# Mutating a nanobody against a bacterial PemK-like protein

The surface that this nanobody covered on a bacterial PemK-like protein was made mostly of loops, with short stretches of strand and helix. It mixed acidic side chains, arginines and exposed backbone with nonpolar groups. All structures and effects on binding described here were computed, not measured.

Target sequence: MGTSTGIALSSGLCPGGVVLLPFPFSDLSETKLRPALLIAETGRGDWICCQITSQPYADPQAVEIDDNHFAKGSLRRISYVRPGKLFTANRSLFRRSLGLISANALESIRKALIAIISSPAASA

Starting nanobody: QVQLVETGGGLVQPGGSLRLSCTASGFTFSENSMNWVRQAPGKGLEWLSGISGKKGYTYYADSVKGRFTISRDNAKNTLYLQMNSLQPDDTAVYFCAKRKPLAYTTSRNPWSAYYWGQGTQVTVSS

The predicted pose of the binder on its target:
């Protein structure tokens, strides 16, 4: 375990952390970084993440976060966590930590994720 | 216990201006994002604008950007919408809306996650 001043292993990488990473889907430029919410580590530096967007009307299932939902840091805008836009990313892709959402906010988002994943399958 | 009361609607001529107010109670206003939404006759709900809590970051739908200005007075627990250059297509019932606490809804309707006021009618007609 590194110190608080250690390389890349700072306390900023935990569930509820908000990180910037290059998004591989809509913009492949390394100069175009997008925020994502860290949900859970799955080993070997891999993290389950949710996409964050600034587009309020694009996703009916989005969970709104603003400056009051951050325990540390801020996105400096009303933002929307998209529990339906799950992806896995390795910590080597993370460029910066922007902050940490509160435990209550993380719990609400995890519940939204579980509800989506647990939705009944189509009739067989 | 959340209460949102919109006022300031009325009849206005094309090109005119109107300022809507929304008074809020039952929650800590300054810590919550607020929104304006409208419903035109025979149409669905349209999100217009939002403003974050303490920092006051603002967002607008393309249809109203440049004409409408959202603002808030946290000391008075009041949300405002300044509407300029009004046209007949802006005729609608205007609602202020507050997102419910961070909780997942099973509804596919994004608006089920909001508390609503009763609305105020805006009519733009010559």
């Amino acid at each position: 375990m590194g110190t608080s001043t250690g390389i890349a292993l700072s306390s900023g990488l935990c569930p509820g952390g908000v990180v910037l990473l290059p998004f591989p889907f809509s913009d492949l430029s390394e100069t175009k970084l997008r925020p994502a919410l860290l949900i859970a580590e799955t080993g070997r530096g891999d993290w389950i993440c949710c996409q964050i967007t600034s587009q309020p009307y694009a996703d009916p299932q989005a969970v709104e976060i603003d400056d009051n939902h951050f325990a540390k840091g801020s996105l400096r805008r009303i933002s929307y966590v998209r529990p339906g836009k799950l992806f896995t990313a390795n910590r080597s892709l993370f460029r910066r930590s922007l902050g940490l959402i509160s435990a209550n906010a993380l719990e609400s988002i995890r519940k939204a994720l579980i509800a989506i994943i647990s939705s009944p399958a189509a009739s067989a | 216990q959340v209460q949102l009361v919109e006022t300031g609607g009325g009849l206005v001529q094309p090109g005119g201006s109107l300022r809507l107010s929304c008074t809020a109670s039952g929650f800590t206003f300054s810590e919550n994002s607020m929104n304006w939404v409208r419903q035109a006759p025979g149409k669905g709900l349209e999100w217009l604008s939002g403003i974050s809590g303490k920092k006051g970051y603002t967002y607008y739908a393309d249809s109203v950007k440049g004409r409408f200005t959202i603002s808030r007075d946290n000391a008075k627990n009041t949300l405002y919408l300044q509407m300029n250059s009004l046209q007949p297509d802006d005729t609608a019932v205007y609602f202020c809306a507050k997102r419910k606490p961070l909780a997942y809804t099973t509804s596919r309707n994004p608006w089920s996650a909001y508390y609503w006021g009763q609305g105020t009618q805006v009519t733009v007609s010559s």

Residues are numbered sequentially along each chain, not by an antibody scheme. At the outset, Ser33 in the nanobody's first binding loop, CDR1, hydrogen-bonded to target Glu64 and Asp66. CDR2 lay against target Asp67, Arg76, Arg77 and Ile78, while Arg99 in CDR3 bonded to the backbone of target Ala62. Each step was compared with the parent sequence, meaning the best design up to that point.

1. G50R, in CDR2, left predicted binding about the same. The glycine had only grazed target Ile78, whereas the arginine packed against it and formed salt bridges with target Glu64 and Asp66. The nanobody also shifted, trading several contacts elsewhere, which may have offset the new charge pairs. The mutation was not kept.

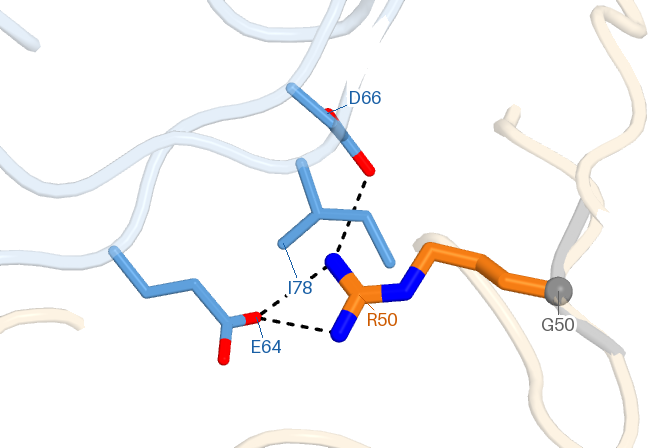
G50R beside target Glu64, Asp66 and Ile78, with the old binder laid onto the new pose, the old side chain gray, the new one orange and target residues blue. The close-ups each come from a single predicted structure, whose polar contacts are dashed; the text goes by what most predictions agree on, which may be fewer bonds.

2. N32H/K54T made no appreciable difference to predicted binding and was set aside. Before and after, both binder positions merely brushed the target around Asn68, so they probably had little to gain or lose.

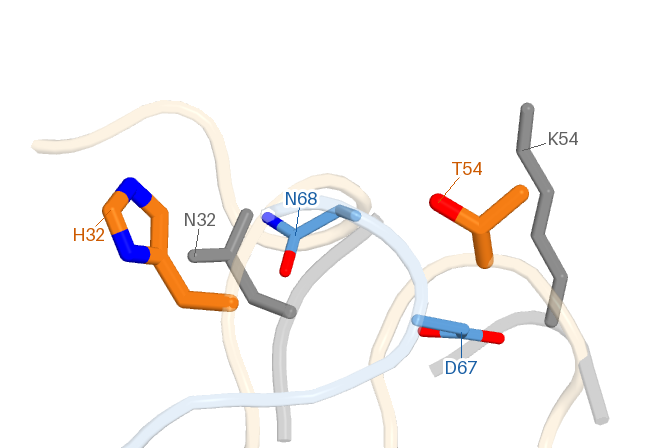
N32H/K54T near target Asp67 and Asn68.

3. With S52F, the nanobody was predicted to bind more weakly. Its small Ser52 had rested against target Ile78, and the mutant could not be placed reliably on the target. A phenyl ring may be too bulky for this part of CDR2.

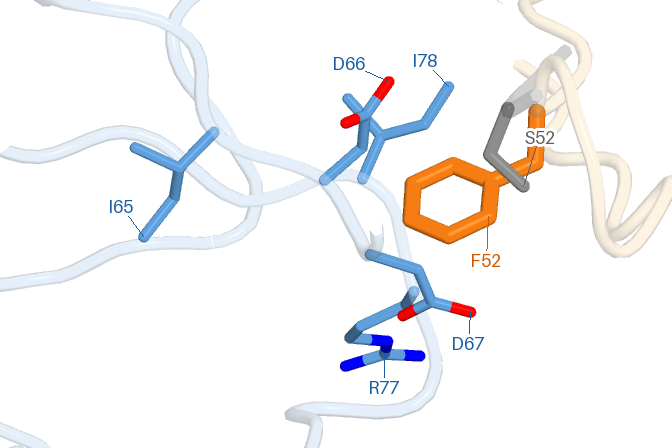
S52F among target Ile65, Asp66, Asp67, Arg77 and Ile78.

4. S52F/L102N weakened predicted binding. Binder Leu102 had lain against target Val63, His69, Ala105 and Ser108, a partly nonpolar patch that asparagine might suit poorly. No dependable pose emerged, however, and since S52F was unfavorable alone, the effect of L102N remained unknown.

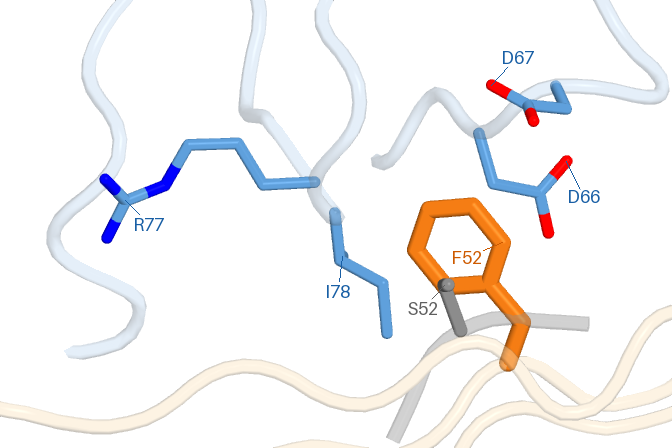
S52F, from S52F/L102N, with target Asp66, Asp67, Arg77 and Ile78.

5. The S33A/Y114W variant was predicted to bind more tightly and became the parent sequence. Binder residue 33 gave up its hydrogen bonds to target Glu64 and Asp66 and instead set a methyl group against target Ile78. In CDR3, Tyr114 had scarcely reached target Glu64, while the larger Trp114 packed against target Pro56. Hydrogen bonds at a surface compete with water, so exchanging them for nonpolar contact can pay, although the gain could not be assigned to either mutation alone.

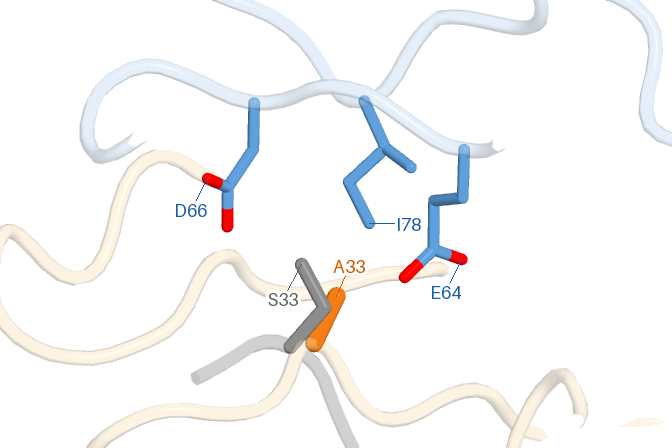
S33A next to target Glu64, Asp66 and Ile78.

6. A33K made predicted binding far weaker. Lysine might seem a natural partner for target Glu64 and Asp66, but replacing the alanine that touched target Ile78 left the complex without a trustworthy arrangement. The site had accepted serine and alanine, which suggests that it lacked room for a long side chain, whatever the charges nearby.

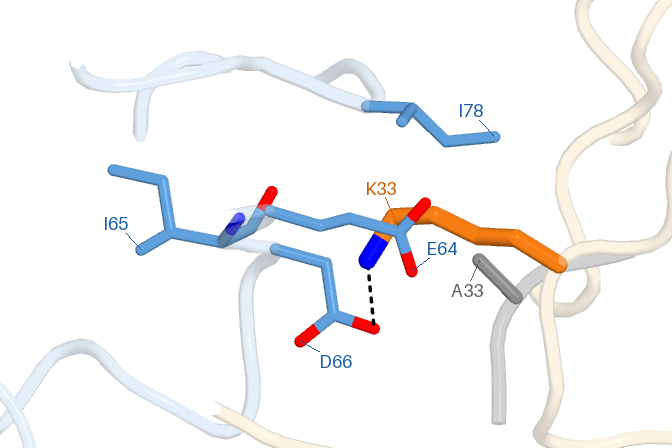
A33K with target Glu64, Ile65, Asp66 and Ile78.

7. After K54S/W114R, the nanobody was expected to bind more weakly, and its placement became uncertain. Binder Lys54 had hardly touched target Asn68, and threonine had been tolerated there in step 2. Loss of the Trp114 ring from target Pro56 was therefore the likelier cause, though it was not tested separately.

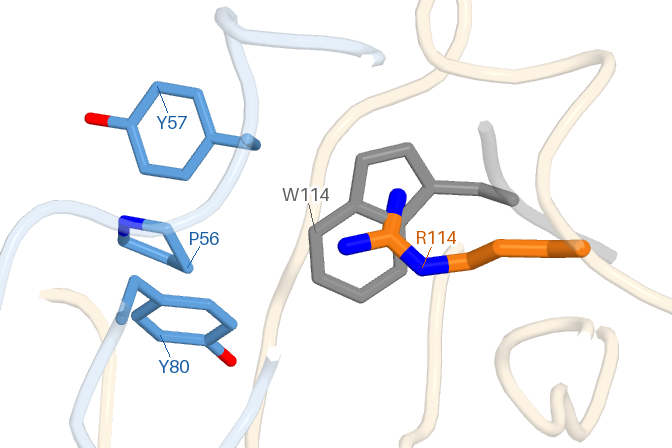
W114R near target Pro56, Tyr57 and Tyr80.

8. R99F/A103P brought a large drop in predicted affinity. Binder Arg99 had hydrogen-bonded to the backbone of target Asp59 and Ala62 and leaned on Glu64, while binder Ala103 skimmed target residues 60 to 63. Phenylalanine cannot donate those bonds, and proline restricts a loop and removes its own backbone NH. Either might explain why no reliable pose was found.

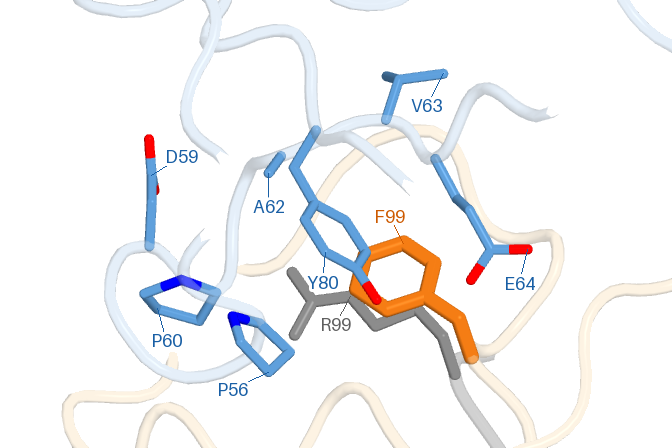
R99F surrounded by target Asp59, Pro60, Ala62, Glu64 and Tyr80.

9. Predicted binding was essentially unchanged by S112A, which was not carried forward. The serine had made only glancing contact with target Pro60, and the alanine had no consistent partner, so the hydroxyl seemed dispensable.

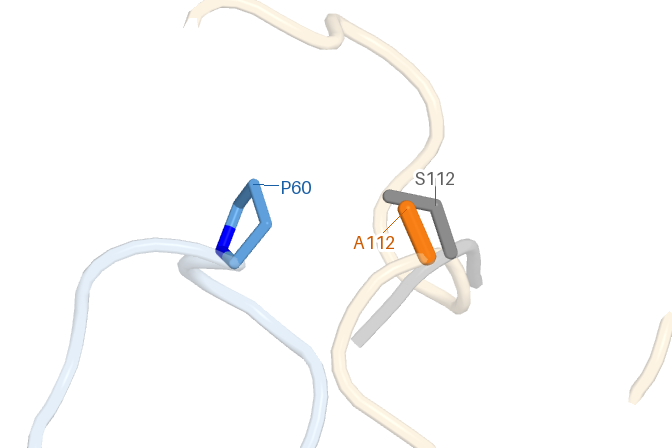
S112A and target Pro60.

10. G50P/Y59F was predicted to bind about as tightly as the parent sequence, which stayed in place. Binder Pro50 packed against target Ile78, and the ring at binder position 59 moved from target Arg77 to Ser54. As the pose shifted, other packing appeared, but binder Arg99 lost its bond to the backbone of target Asp59. Gains and losses may have cancelled.

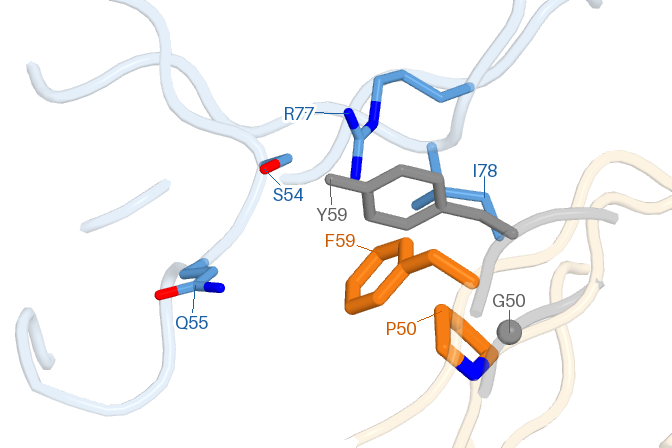
G50P/Y59F with target Ser54, Gln55, Arg77 and Ile78.

11. The G50T variant was predicted to bind more weakly. The glycine had been in faint contact with target Ile78, and the mutant had no well-defined pose. Size alone was a poor explanation, since arginine and proline had been tolerated here in other variants, and the contacts offered no better one.

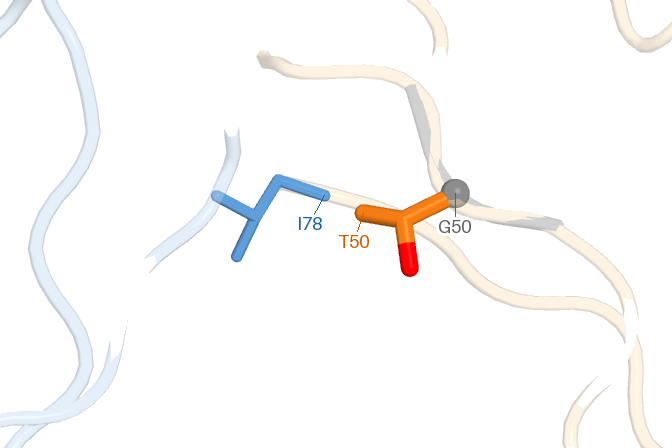
G50T near target Ile78, with the variant laid onto the earlier design's pose.

12. R99Y lowered predicted affinity. The tyrosine kept a hydrogen bond to the backbone of target Ala62 and packed against target Ala62, Glu64 and Tyr80, but the bond to the target's Asp59 backbone was gone. Arginine's branched, positive tip can bridge separate carbonyls in an acidic region, a job that a hydroxyl probably could not match.

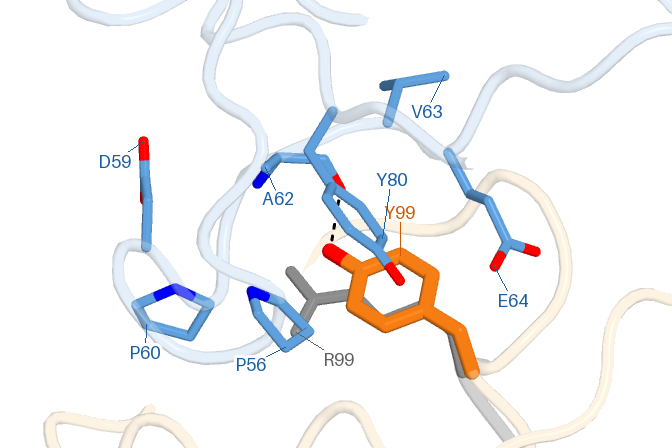
R99Y among target Asp59, Ala62, Glu64 and Tyr80.

13. With Y57R/A103V, the nanobody was predicted to bind far more weakly. Binder Tyr57 had lain against target Asp67 and Arg76 and hydrogen-bonded to the latter, while binder Ala103 sat lightly by target Pro60. The mutant could not be positioned with confidence. Arginine may have been repelled by target Arg76, and the branched valine may have crowded CDR3.

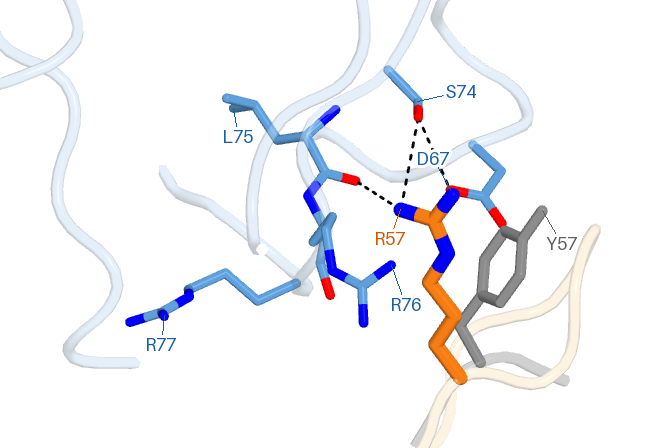
Y57R, from Y57R/A103V, with target Asp67, Ser74, Arg76 and Arg77.

14. Y57R alone gave weaker predicted binding. Where the tyrosine had packed, the arginine only skirted target Asp67, Ser74 and Arg76, and binder Trp47 and Ser52 lost contacts too. A flat, neutral ring apparently suited this mixed-charge surface better. The loss was smaller than in step 13, implying that A103V had added harm there.

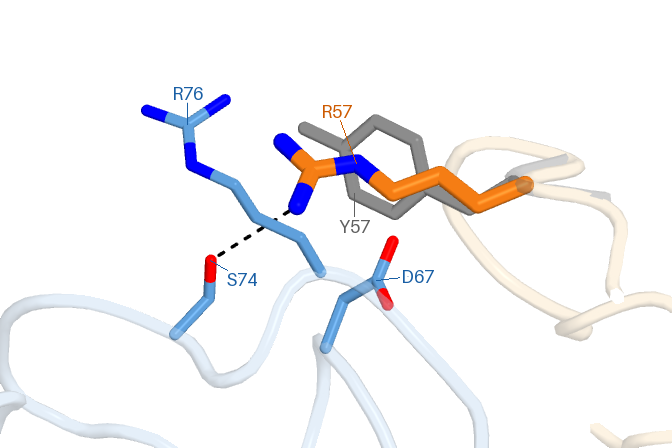
Y57R beside target Asp67, Ser74 and Arg76.

15. N35R/Y104N tightened predicted binding, and both mutations joined the parent sequence. Binder Asn35 had barely reached target Glu64, Ile78 and Tyr80. The longer arginine formed a salt bridge with Glu64, hydrogen-bonded to Tyr80 and packed against the target's Tyr57 and Ile78, though some packing elsewhere was lost. Neither residue at binder position 104 held a steady contact at this stage, so Arg35 was the more plausible contributor, but no variant isolated it.

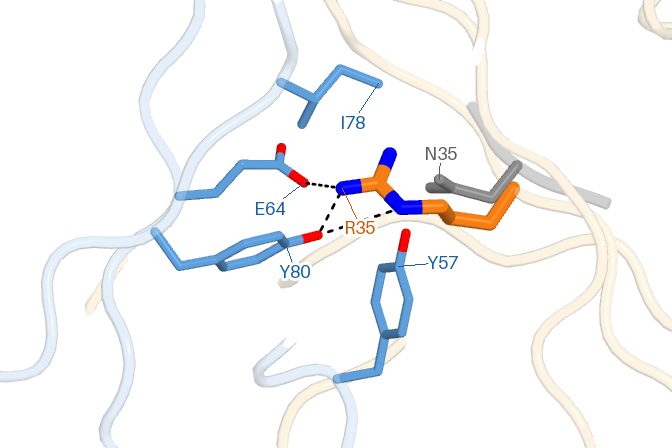
N35R with target Tyr57, Glu64, Ile78 and Tyr80.

16. The L102F variant was predicted to bind far more tightly and became the parent sequence. By now, binder Leu102 was only grazing target Ser108. Phenylalanine instead packed against target Gln61 and the helix residues Ala112, Ala115 and Ile116. Alanines leave a flat, nonpolar face on a helix, and covering it with a broad ring probably drove the gain. In CDR2, Lys54 also acquired a backbone hydrogen bond to target Asp67.

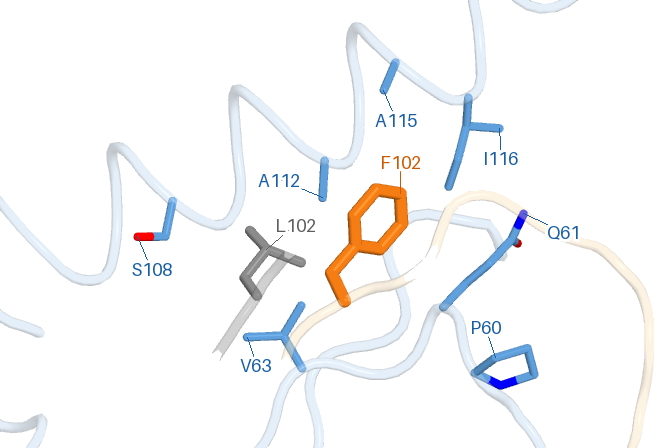
L102F among target Gln61, Ser108, Ala112, Ala115 and Ile116.

17. In this parent sequence, R99Y made predicted binding far weaker. Binder Arg99 had been bonding to the backbone of target Tyr57, Asp59 and Ala62, and tyrosine retained only the Ala62 bond, despite packing against nearby side chains. Binder Lys54, Tyr59 and Arg108 lost contacts as well. The penalty exceeded that of step 12, perhaps because more of the interface now depended on the arginine.

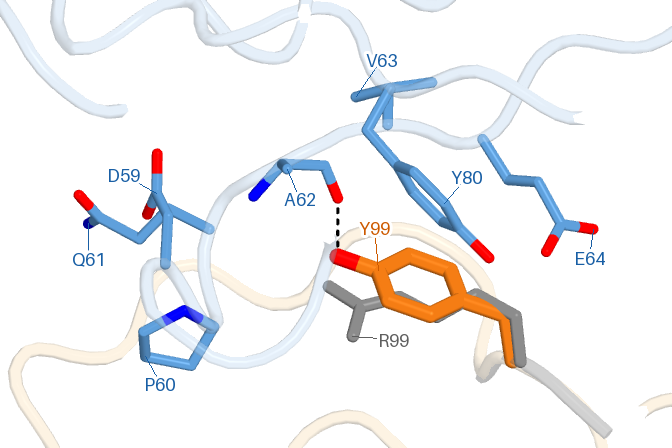
R99Y with target Asp59, Ala62, Val63, Glu64 and Tyr80.

18. Y57W/A103D was predicted to bind more weakly. Binder Trp57 still lay against target Asp67 and Arg76, and binder Asp103 preserved the alanine's main-chain hydrogen bond with target Pro60, so the local contacts did not explain the result. Farther away, binder Tyr59 lost its bond to target Gln55 and binder Arg108 its packing against target Asp59. An added negative charge near this acidic loop may have been unfavorable, but the mutations were not separated.

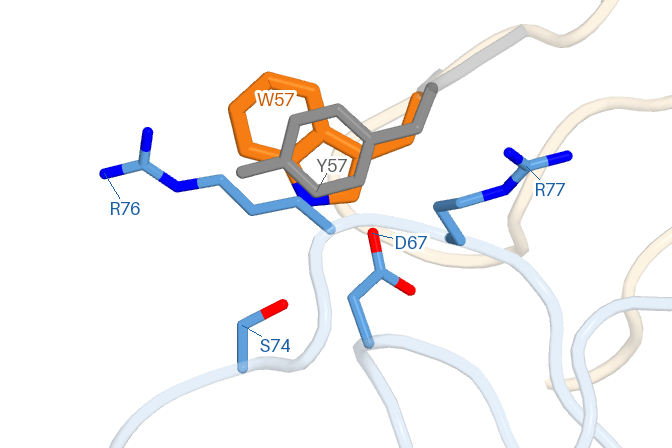
Y57W near target Asp67, Ser74, Arg76 and Arg77.

The best design was the one from step 16. It carried S33A/N35R/L102F/Y104N/Y114W, had a confidently modelled interface and was predicted to bind far more tightly than the starting nanobody.

Final sequence: QVQLVETGGGLVQPGGSLRLSCTASGFTFSENAMRWVRQAPGKGLEWLSGISGKKGYTYYADSVKGRFTISRDNAKNTLYLQMNSLQPDDTAVYFCAKRKPFANTTSRNPWSAWYWGQGTQVTVSS

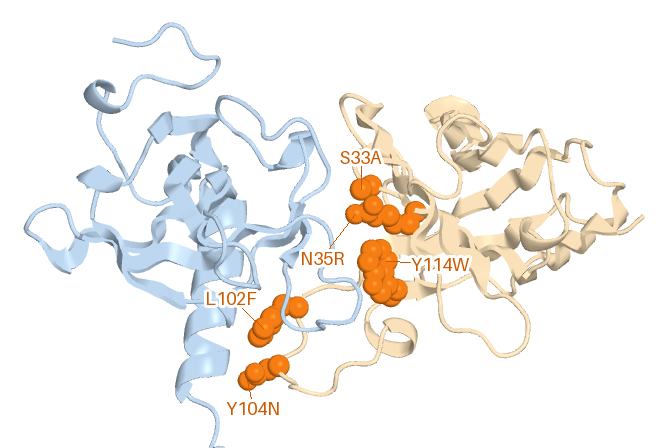
The whole final complex, with the target pale blue, the binder pale orange and the side chains that differ from the start as orange spheres.

On this target, the predictions favor a binder that combines well-placed arginines with aromatic packing. Binder position 99 is best served by arginine, which bonds to the backbone of the target loop from Tyr57 to Ala62. Position 102 favors phenylalanine against the nonpolar helix face at target Ala112, Ala115 and Ile116, and position 57 favors tyrosine across target Asp67 and Arg76.

With less certainty, because they arrived in pairs, the predictions also favor a small alanine at binder position 33 against target Ile78, arginine at 35 reaching target Ile78 and Tyr80, and tryptophan at 114, which ended up against target Tyr57 and Tyr80. Binder Asn104 hydrogen-bonded to target Ser119 and the Ala115 backbone in the final complex, but its own contribution is unknown.

The predictions argue against bulky side chains at binder positions 33 and 52, aromatic replacements for Arg99, threonine at 50, and arginine at 57 and probably 114. Positive charge appears useful on this acidic surface only where the side chain has room and can reach its partners without displacing the rest of the binder.